The surface this nanobody covers on its target, a GNAT family N-acetyltransferase from Pseudomonadota, combines acidic helix and loop residues, a hydrophobic patch, several strands and loops near the C-terminus. The structures and binding effects described here all come from a model's predictions, and none is measured.

Target sequence: MLELKPLAEEKREWFISSLQWAFKQAMLDELAENEEIISREEIEATMKADTAQSLQIEYQGQPVAGAVVRIDEQTQRNCLDLFFVTANEHSKGFGLTAWQAIERHYPQTKIWETHTPYFEKRNIHFYVNKCGFKIVEFYHEKNPDPHSPNLQKNEQNSPLDEMFRFEKEMKTP

Starting nanobody: QVQLVESGGALVQPGGSLRLSCAASGFTFILSTLRWYRQAPGKEREWVAGMMTIGRRTSYEDSVKGRFTISRDDARNTVYLQMNSLKPEDTAVYYCNVNKGRSYWGQGTQVTVSS

Structure prediction before any mutation:
């Protein structure tokens, strides 16, 4: 029932503001009131990246989610760079349905990759338990980056610096 | 192909300034942590500066506070380290690091501060 479309130019402002709002709502406990979570410039750079495709996802003609993916036509190791459900629609369980629409739209994909900051515990549950991703990498003080031989954490190195990397191996069509 | 390429390292006199650049290809910096490290001869690699993805906050190792500034240009997919009031102890190879679920490193750029 969800329809996936290329992001229309007239929906660009809706995409940006809705993404910023959704990320802000998800992180209310982690941010001071006046902190920005993700800038317009970051979103635009992601939309303009090589091989990027910006998507709007609709239910009965109404936009309910958005995404930016990167498609590697040669390898079909594809990336989900940005994904949001509008704040109201997130509580209705559209997250999984929207992800499934993305999967169906790119049926040649061999591997999907995405990542999320550690503090986004709902994203970990969503990707692993609902979407079927596997955690393939996590860097933090108990599993330090092997290319950083001695990270003596400074006082500014918060949990927000820690990331999960997820992969989902897709069945060959 | 994901790559980080540093540039801007040079020989400079004490008190001088340099601006290092780190250009990324194959990904963007969205939802990333951006860091600069340095390694002096015979020493372990040490963290110098960072920019946290959330809130876009910056942090600095004590000896460079007030002299170094990390910044980014998302449109150019580039992170910078502005280094002012350089001292001989700043001599090192400087490395760019980006953590976006994977840790990516550049090959480094040499900064030498000598009269």
């Amino acid at each position: 029932m969800l329809e996936l479309k290329p992001l229309a130019e007239e929906k660009r402002e809706w995409f940006i503001s809705s993404l910023q709002w959704a990320f802000k709502q998800a992180m209310l406990d982690e941010l001071a009131e006046n902190e920005e979570i993700i800038s317009r410039e970051e979103i635009e750079a992601t939309m303009k990246a090589d091989t990027a495709q910006s998507l709007q996802i609709e239910y009965q003609g109404q936009p309910v989610a958005g995404a930016v993916v990167r498609i590697d036509e040669q390898t079909q190791r594809n990336c989900l760079d940005l994904f949001f459900v509008t704040a109201n629609e997130h509580s209705k369980g559209f997250g999984l349905t929207a992800w499934q629409a993305i999967e169906r739209h790119y049926p040649q994909t061999k591997i999907w990759e995405t990542h999320t900051p550690y503090f986004e515990k709902r994203n970990i549950h969503f990707y692993v338990n609902k979407c079927g991703f596997k955690i393939v990498e996590f860097y933090h003080e108990k599993n330090p980056d092997p290319h950083s031989p001695n990270l003596q954490k400074n006082e500014q190195n918060s949990p927000l610096d820690e990331m999960f990397r997820f992969e989902k191996e897709m069945k060959t069509p | 192909q994901v790559q980080l390429v540093e540039s801007g390292g040079a020989l400079v006199q004490p008190g001088g300034s340099l601006r290092l650049s780190c250009a990324a290809s194959g990904f963007t910096f969205i939802l990333s942590t951006l860091r600069w490290y340095r390694q002096a001869p015979g020493k372990e690699r040490e963290w110098v500066a960072g920019m946290m993805t959330i809130g876009r906050r910056t942090s600095y190792e004590d000896s460079v506070k007030g002299r170094f500034t990390i910044s980014r240009d998302d449109a150019r997919n580039t992170v910078y380290l502005q280094m002012n009031s350089l001292k001989p102890e700043d001599t090192a190879v400087y490395y760019c690091n980006v953590n976006k679920g994977r840790s990516y490193w550049g090959q480094g750029t040499q900064v030498t501060v000598s009269s």

Numbering runs sequentially along each chain, without an antibody scheme. Mutated residues belong to the binder, and their contact partners to the target.

## Candidate 1: positions 27 and 31

The mutations are F to L at position 27, which has no stable contact, and L to R at position 31, which rests against target F23. Predicted binding is reduced, and the model cannot place the binder reliably. Putting a charge beside an aromatic ring in place of leucine may be the cost.

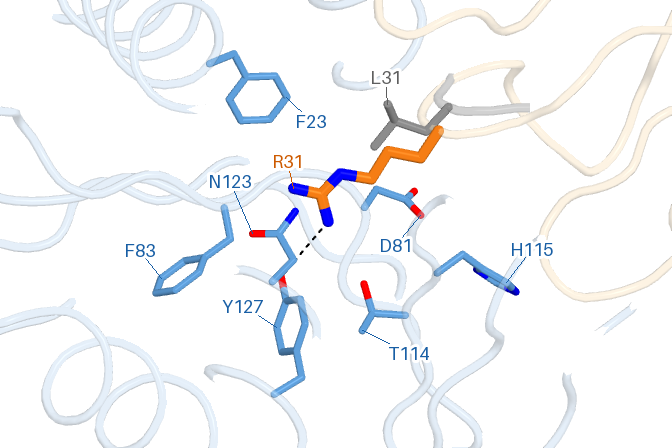
L to R at position 31 near target F23, D81 and H115, with the old side chain gray, the new one orange and target residues blue. Here and below, any dashes link polar atoms that lie close in one sampled model; the text goes by what most predictions agree on, which may be fewer bonds.

## Candidate 2: positions 30 and 55

Here I to T at position 30 comes with G to L at position 55. I30 touches target I38, E42, T46 and L82, while G55 makes a backbone hydrogen bond with E36.

The modelled interface improves, and both mutations carry forward. T30 hydrogen-bonds to T46, L55 lies against M27, I37 and F119, and binder L31 and I54 gain backbone hydrogen bonds. A polar partner for T46 and more hydrophobic burial could both contribute.

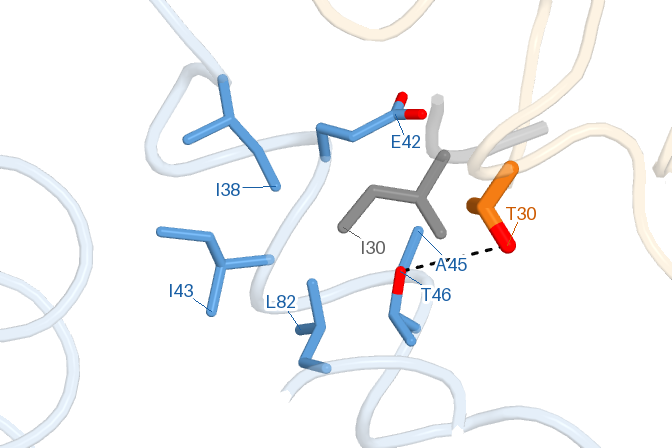
I to T at position 30, with target I38, E42, T46 and L82.

## Candidate 3: position 35

The only mutation is R to H at position 35, where arginine hydrogen-bonds to the backbone of target L160. This is a better predicted binder and becomes the best design so far. H35 hydrogen-bonds to E162, and binder T33 to the D161 backbone. The shorter side chain may let this loop settle closer.

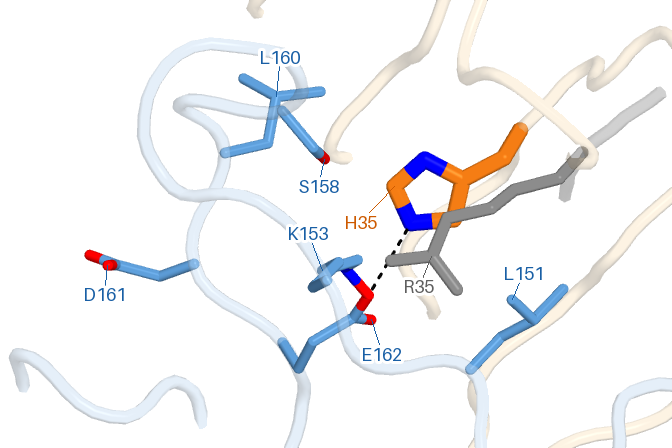
R to H at position 35, with target L160, D161 and E162.

## Candidate 4: positions 30 and 55

T to I at position 30 and L to G at position 55 restore the starting residues. At this stage T30 touches target E42 and A45, and L55 touches M27 and F119. Predicted binding is sharply reduced, with no dependable pose. This supports the value of the T30 and L55 pair without separating them.

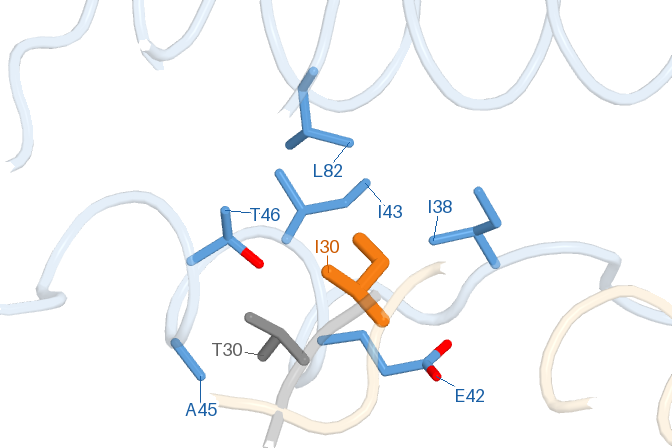
T to I at position 30, with target E42, A45 and T46.

## Candidate 5: positions 30 and 59

T to R at position 30, next to target E42 and A45, is paired with S to L at position 59, which touches L160. The pair is computed to be strongly unfavorable, and the binder's placement becomes uncertain. Despite the nearby acid, arginine may be too long for this spot.

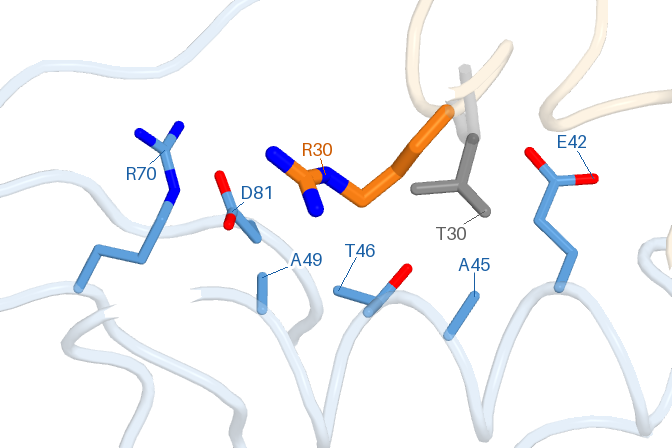
T to R at position 30, with target E42, T46, R70 and D81.

## Candidate 6: positions 28 and 30

T to R at position 30 returns, again replacing the residue against target E42 and A45, now with T to D at position 28, which grazes A49. The modelled interface deteriorates badly, leaving no trustworthy pose. Arginine is the shared suspect in this candidate and the previous one, though it is never tested alone.

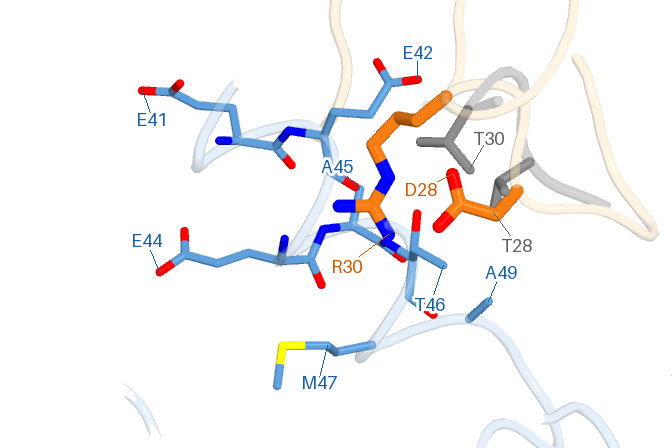
T to R at position 30 and T to D at position 28, overlaid on the earlier pose near target E42, A45 and A49.

## Candidate 7: positions 53 and 99

T to A at position 53 replaces a hydrogen-bond partner of target E42, and N to K at position 99 replaces one of E162. The result is a far poorer predicted binder that the model cannot dock convincingly. Alanine has no hydroxyl to offer, and lysine may overshoot the acid that asparagine reaches.

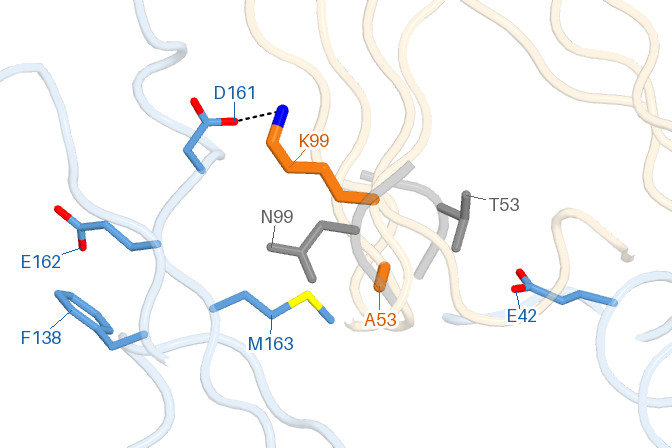
N to K at position 99 and T to A at position 53, with target E42, E162 and M163.

## Candidate 8: positions 55 and 59

L to V at position 55, against target M27 and F119, accompanies S to N at position 59, against L160. Predicted binding is reduced. V55 touches target M27 and L31 but loses F119, and N59 only brushes L160. Valine may be too short to span the hydrophobic patch.

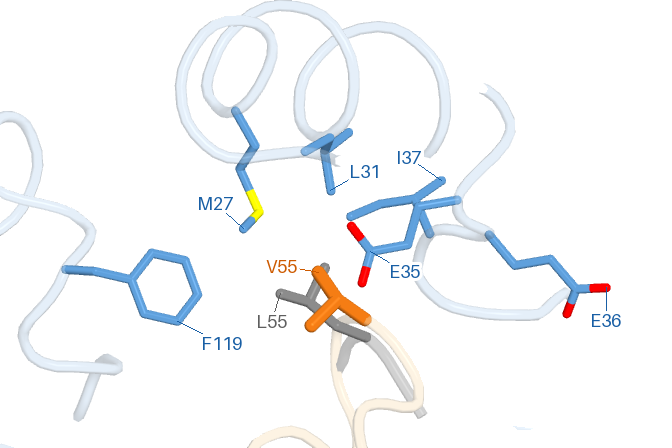
L to V at position 55, with target M27, L31 and F119.

## Candidate 9: positions 50 and 55

The mutations are G to S at position 50, marginally in contact with target L160, and L to Y at position 55, on M27 and F119. Together they are computed to be unfavorable. Y55 keeps both partners and hydrogen-bonds to E120, and S50 bonds to S158. However, binder T33 and H35 lose their bonds to D161 and E162, so the added bulk may disturb the fit nearby.

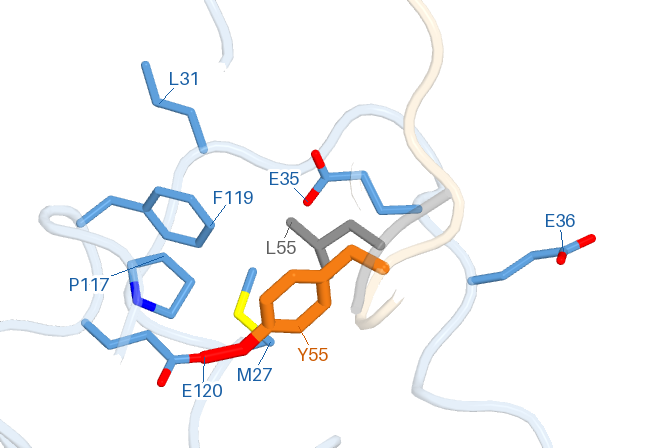
L to Y at position 55, with target M27, F119 and E120.

## Candidate 10: positions 31 and 35

L to M at position 31 comes with H to R at position 35. Binder L31 touches target D81, L82 and E42, bonding to the last through its backbone, and H35 bonds to E162.

The modelled interface deteriorates. The pose shifts, R35 bonds to the D161 backbone instead, and several contacts with P159 and L160 disappear. This agrees with the earlier preference for histidine, although methionine may share the blame.

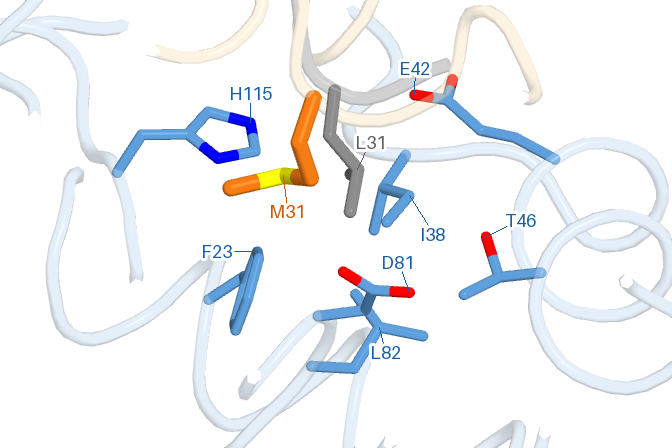
L to M at position 31, with target E42, D81, L82 and H115.

## Candidate 11: positions 33 and 57

This candidate has T to P at position 33 and R to Y at position 57. T33 touches target L160 and bonds to the D161 backbone, while R57 bonds to the E30 backbone and forms a salt bridge with E35. Predicted binding is greatly reduced, and no reliable pose emerges. Proline cannot donate a hydrogen bond and tyrosine cannot form the salt bridge, so either could be responsible.

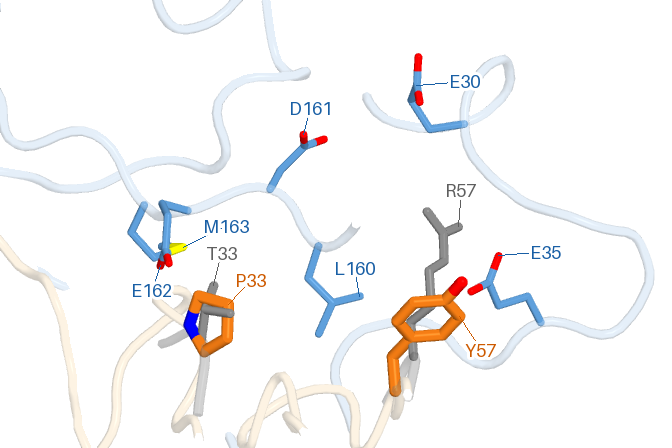
R to Y at position 57 and T to P at position 33, overlaid on the earlier pose near target E30, E35, L160 and D161.

## Candidate 12: positions 54 and 101

I to F at position 54 joins G to P at position 101. I54 touches target P117 and pairs backbone to backbone with I38, and the G101 backbone bonds to R165. This is a much poorer predicted binder, with an uncertain placement. The ring may crowd the patch, or proline may distort CDR3.

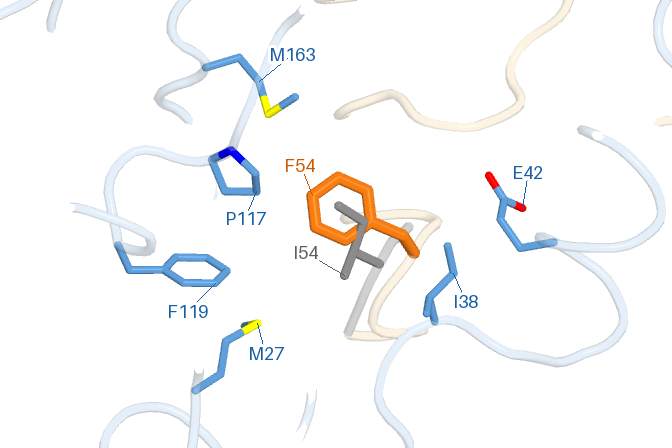
I to F at position 54, with target M27, I38, P117 and F119.

## Candidate 13: positions 26 and 100

G to T at position 26, which has no lasting contact, is combined with K to R at position 100, which sits near the like charge of target R70.

Predicted binding is greatly improved, and both mutations carry forward. R100 remains near R70 but forms a salt bridge with D81, lies against H115 and bonds to it through the backbone. Binder T30 also moves onto T46, D81 and L82. Arginine's broad charged group is the likelier cause, though T26, still without a steady contact, could help indirectly.

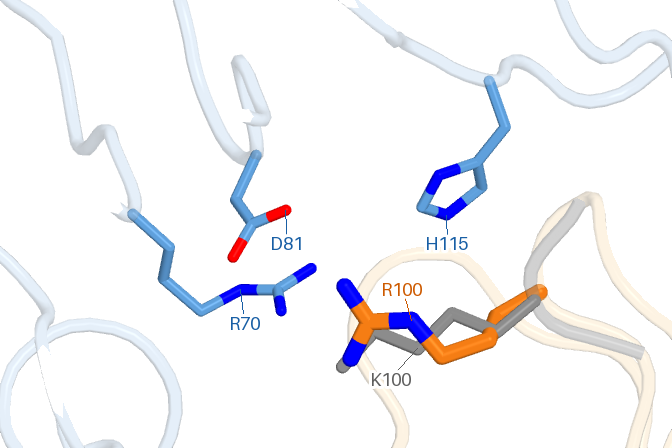
K to R at position 100, with target R70, D81 and H115.

## Candidate 14: positions 56 and 59

R to Y at position 56 replaces the salt-bridge partner of target E36, and S to R at position 59 changes a residue that now just skims L160. The modelled interface deteriorates markedly. Y56 finds no stable partner, R59 touches P159 and L160, and binder T30 leaves T46, D81 and L82. The new packing apparently cannot offset these losses.

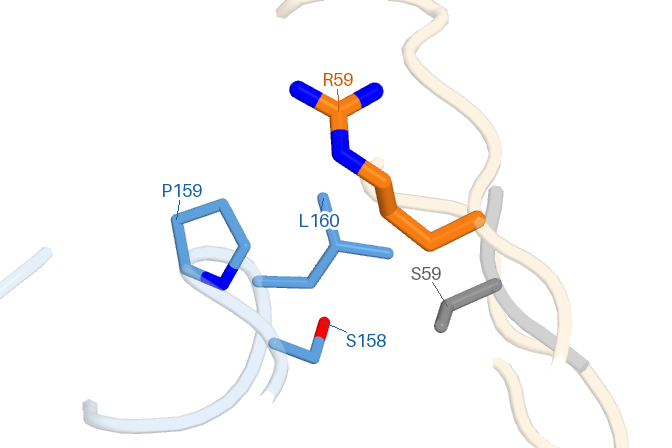
S to R at position 59, with target S158, P159 and L160.

## Candidate 15: positions 29 and 58

The mutations are F to Y at position 29, which lightly touches target E42, and T to L at position 58, which has no consistent contact. They are computed to be highly unfavorable. Neither new residue holds onto the target, and binder T30 loses D81 and H115. Direct contacts explain little here, and altered loop shape is only a guess.

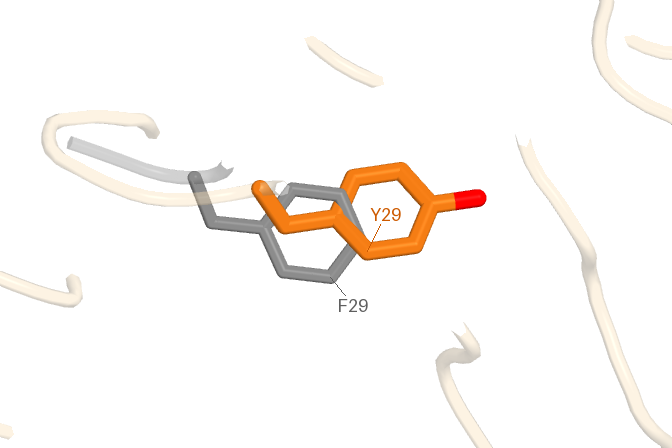
F to Y at position 29, with no target residue close enough to draw.

## What the target wants

Candidate 13 is the best overall and a far better predicted binder than the start, with a confidently modelled interface. It carries T26, T30, H35, L55 and R100.

Final nanobody: QVQLVESGGALVQPGGSLRLSCAASTFTFTLSTLHWYRQAPGKEREWVAGMMTILRRTSYEDSVKGRFTISRDDARNTVYLQMNSLKPEDTAVYYCNVNRGRSYWGQGTQVTVSS

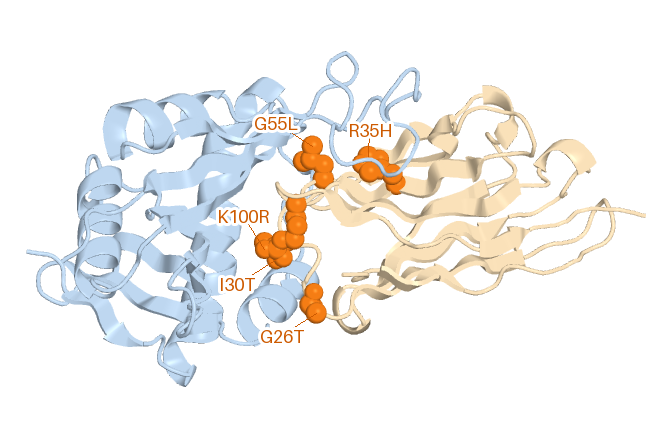
The final complex, with the target pale blue, the binder pale orange and side chains that differ from the start as orange spheres.

The predictions favor a small polar threonine at position 30 for target T46, with binder L31 against L82 and T53 bonding to E42. They favor aliphatic I54 and L55 on the patch around target M27, I37 and F119, and compact H35 beside the L160 loop. Arginines meet the target's acids: binder R100 with D81 and R56 with E36, plus the unmutated R72 with E42 and R102 with E113 and E167.

Most mutations come in pairs, so the cautions are tentative. The predictions argue against arginine at positions 30, 31 or 35, smaller or aromatic replacements at 55, phenylalanine at 54, proline at 33 or 101, and trading the arginine at 56 or 57 for tyrosine.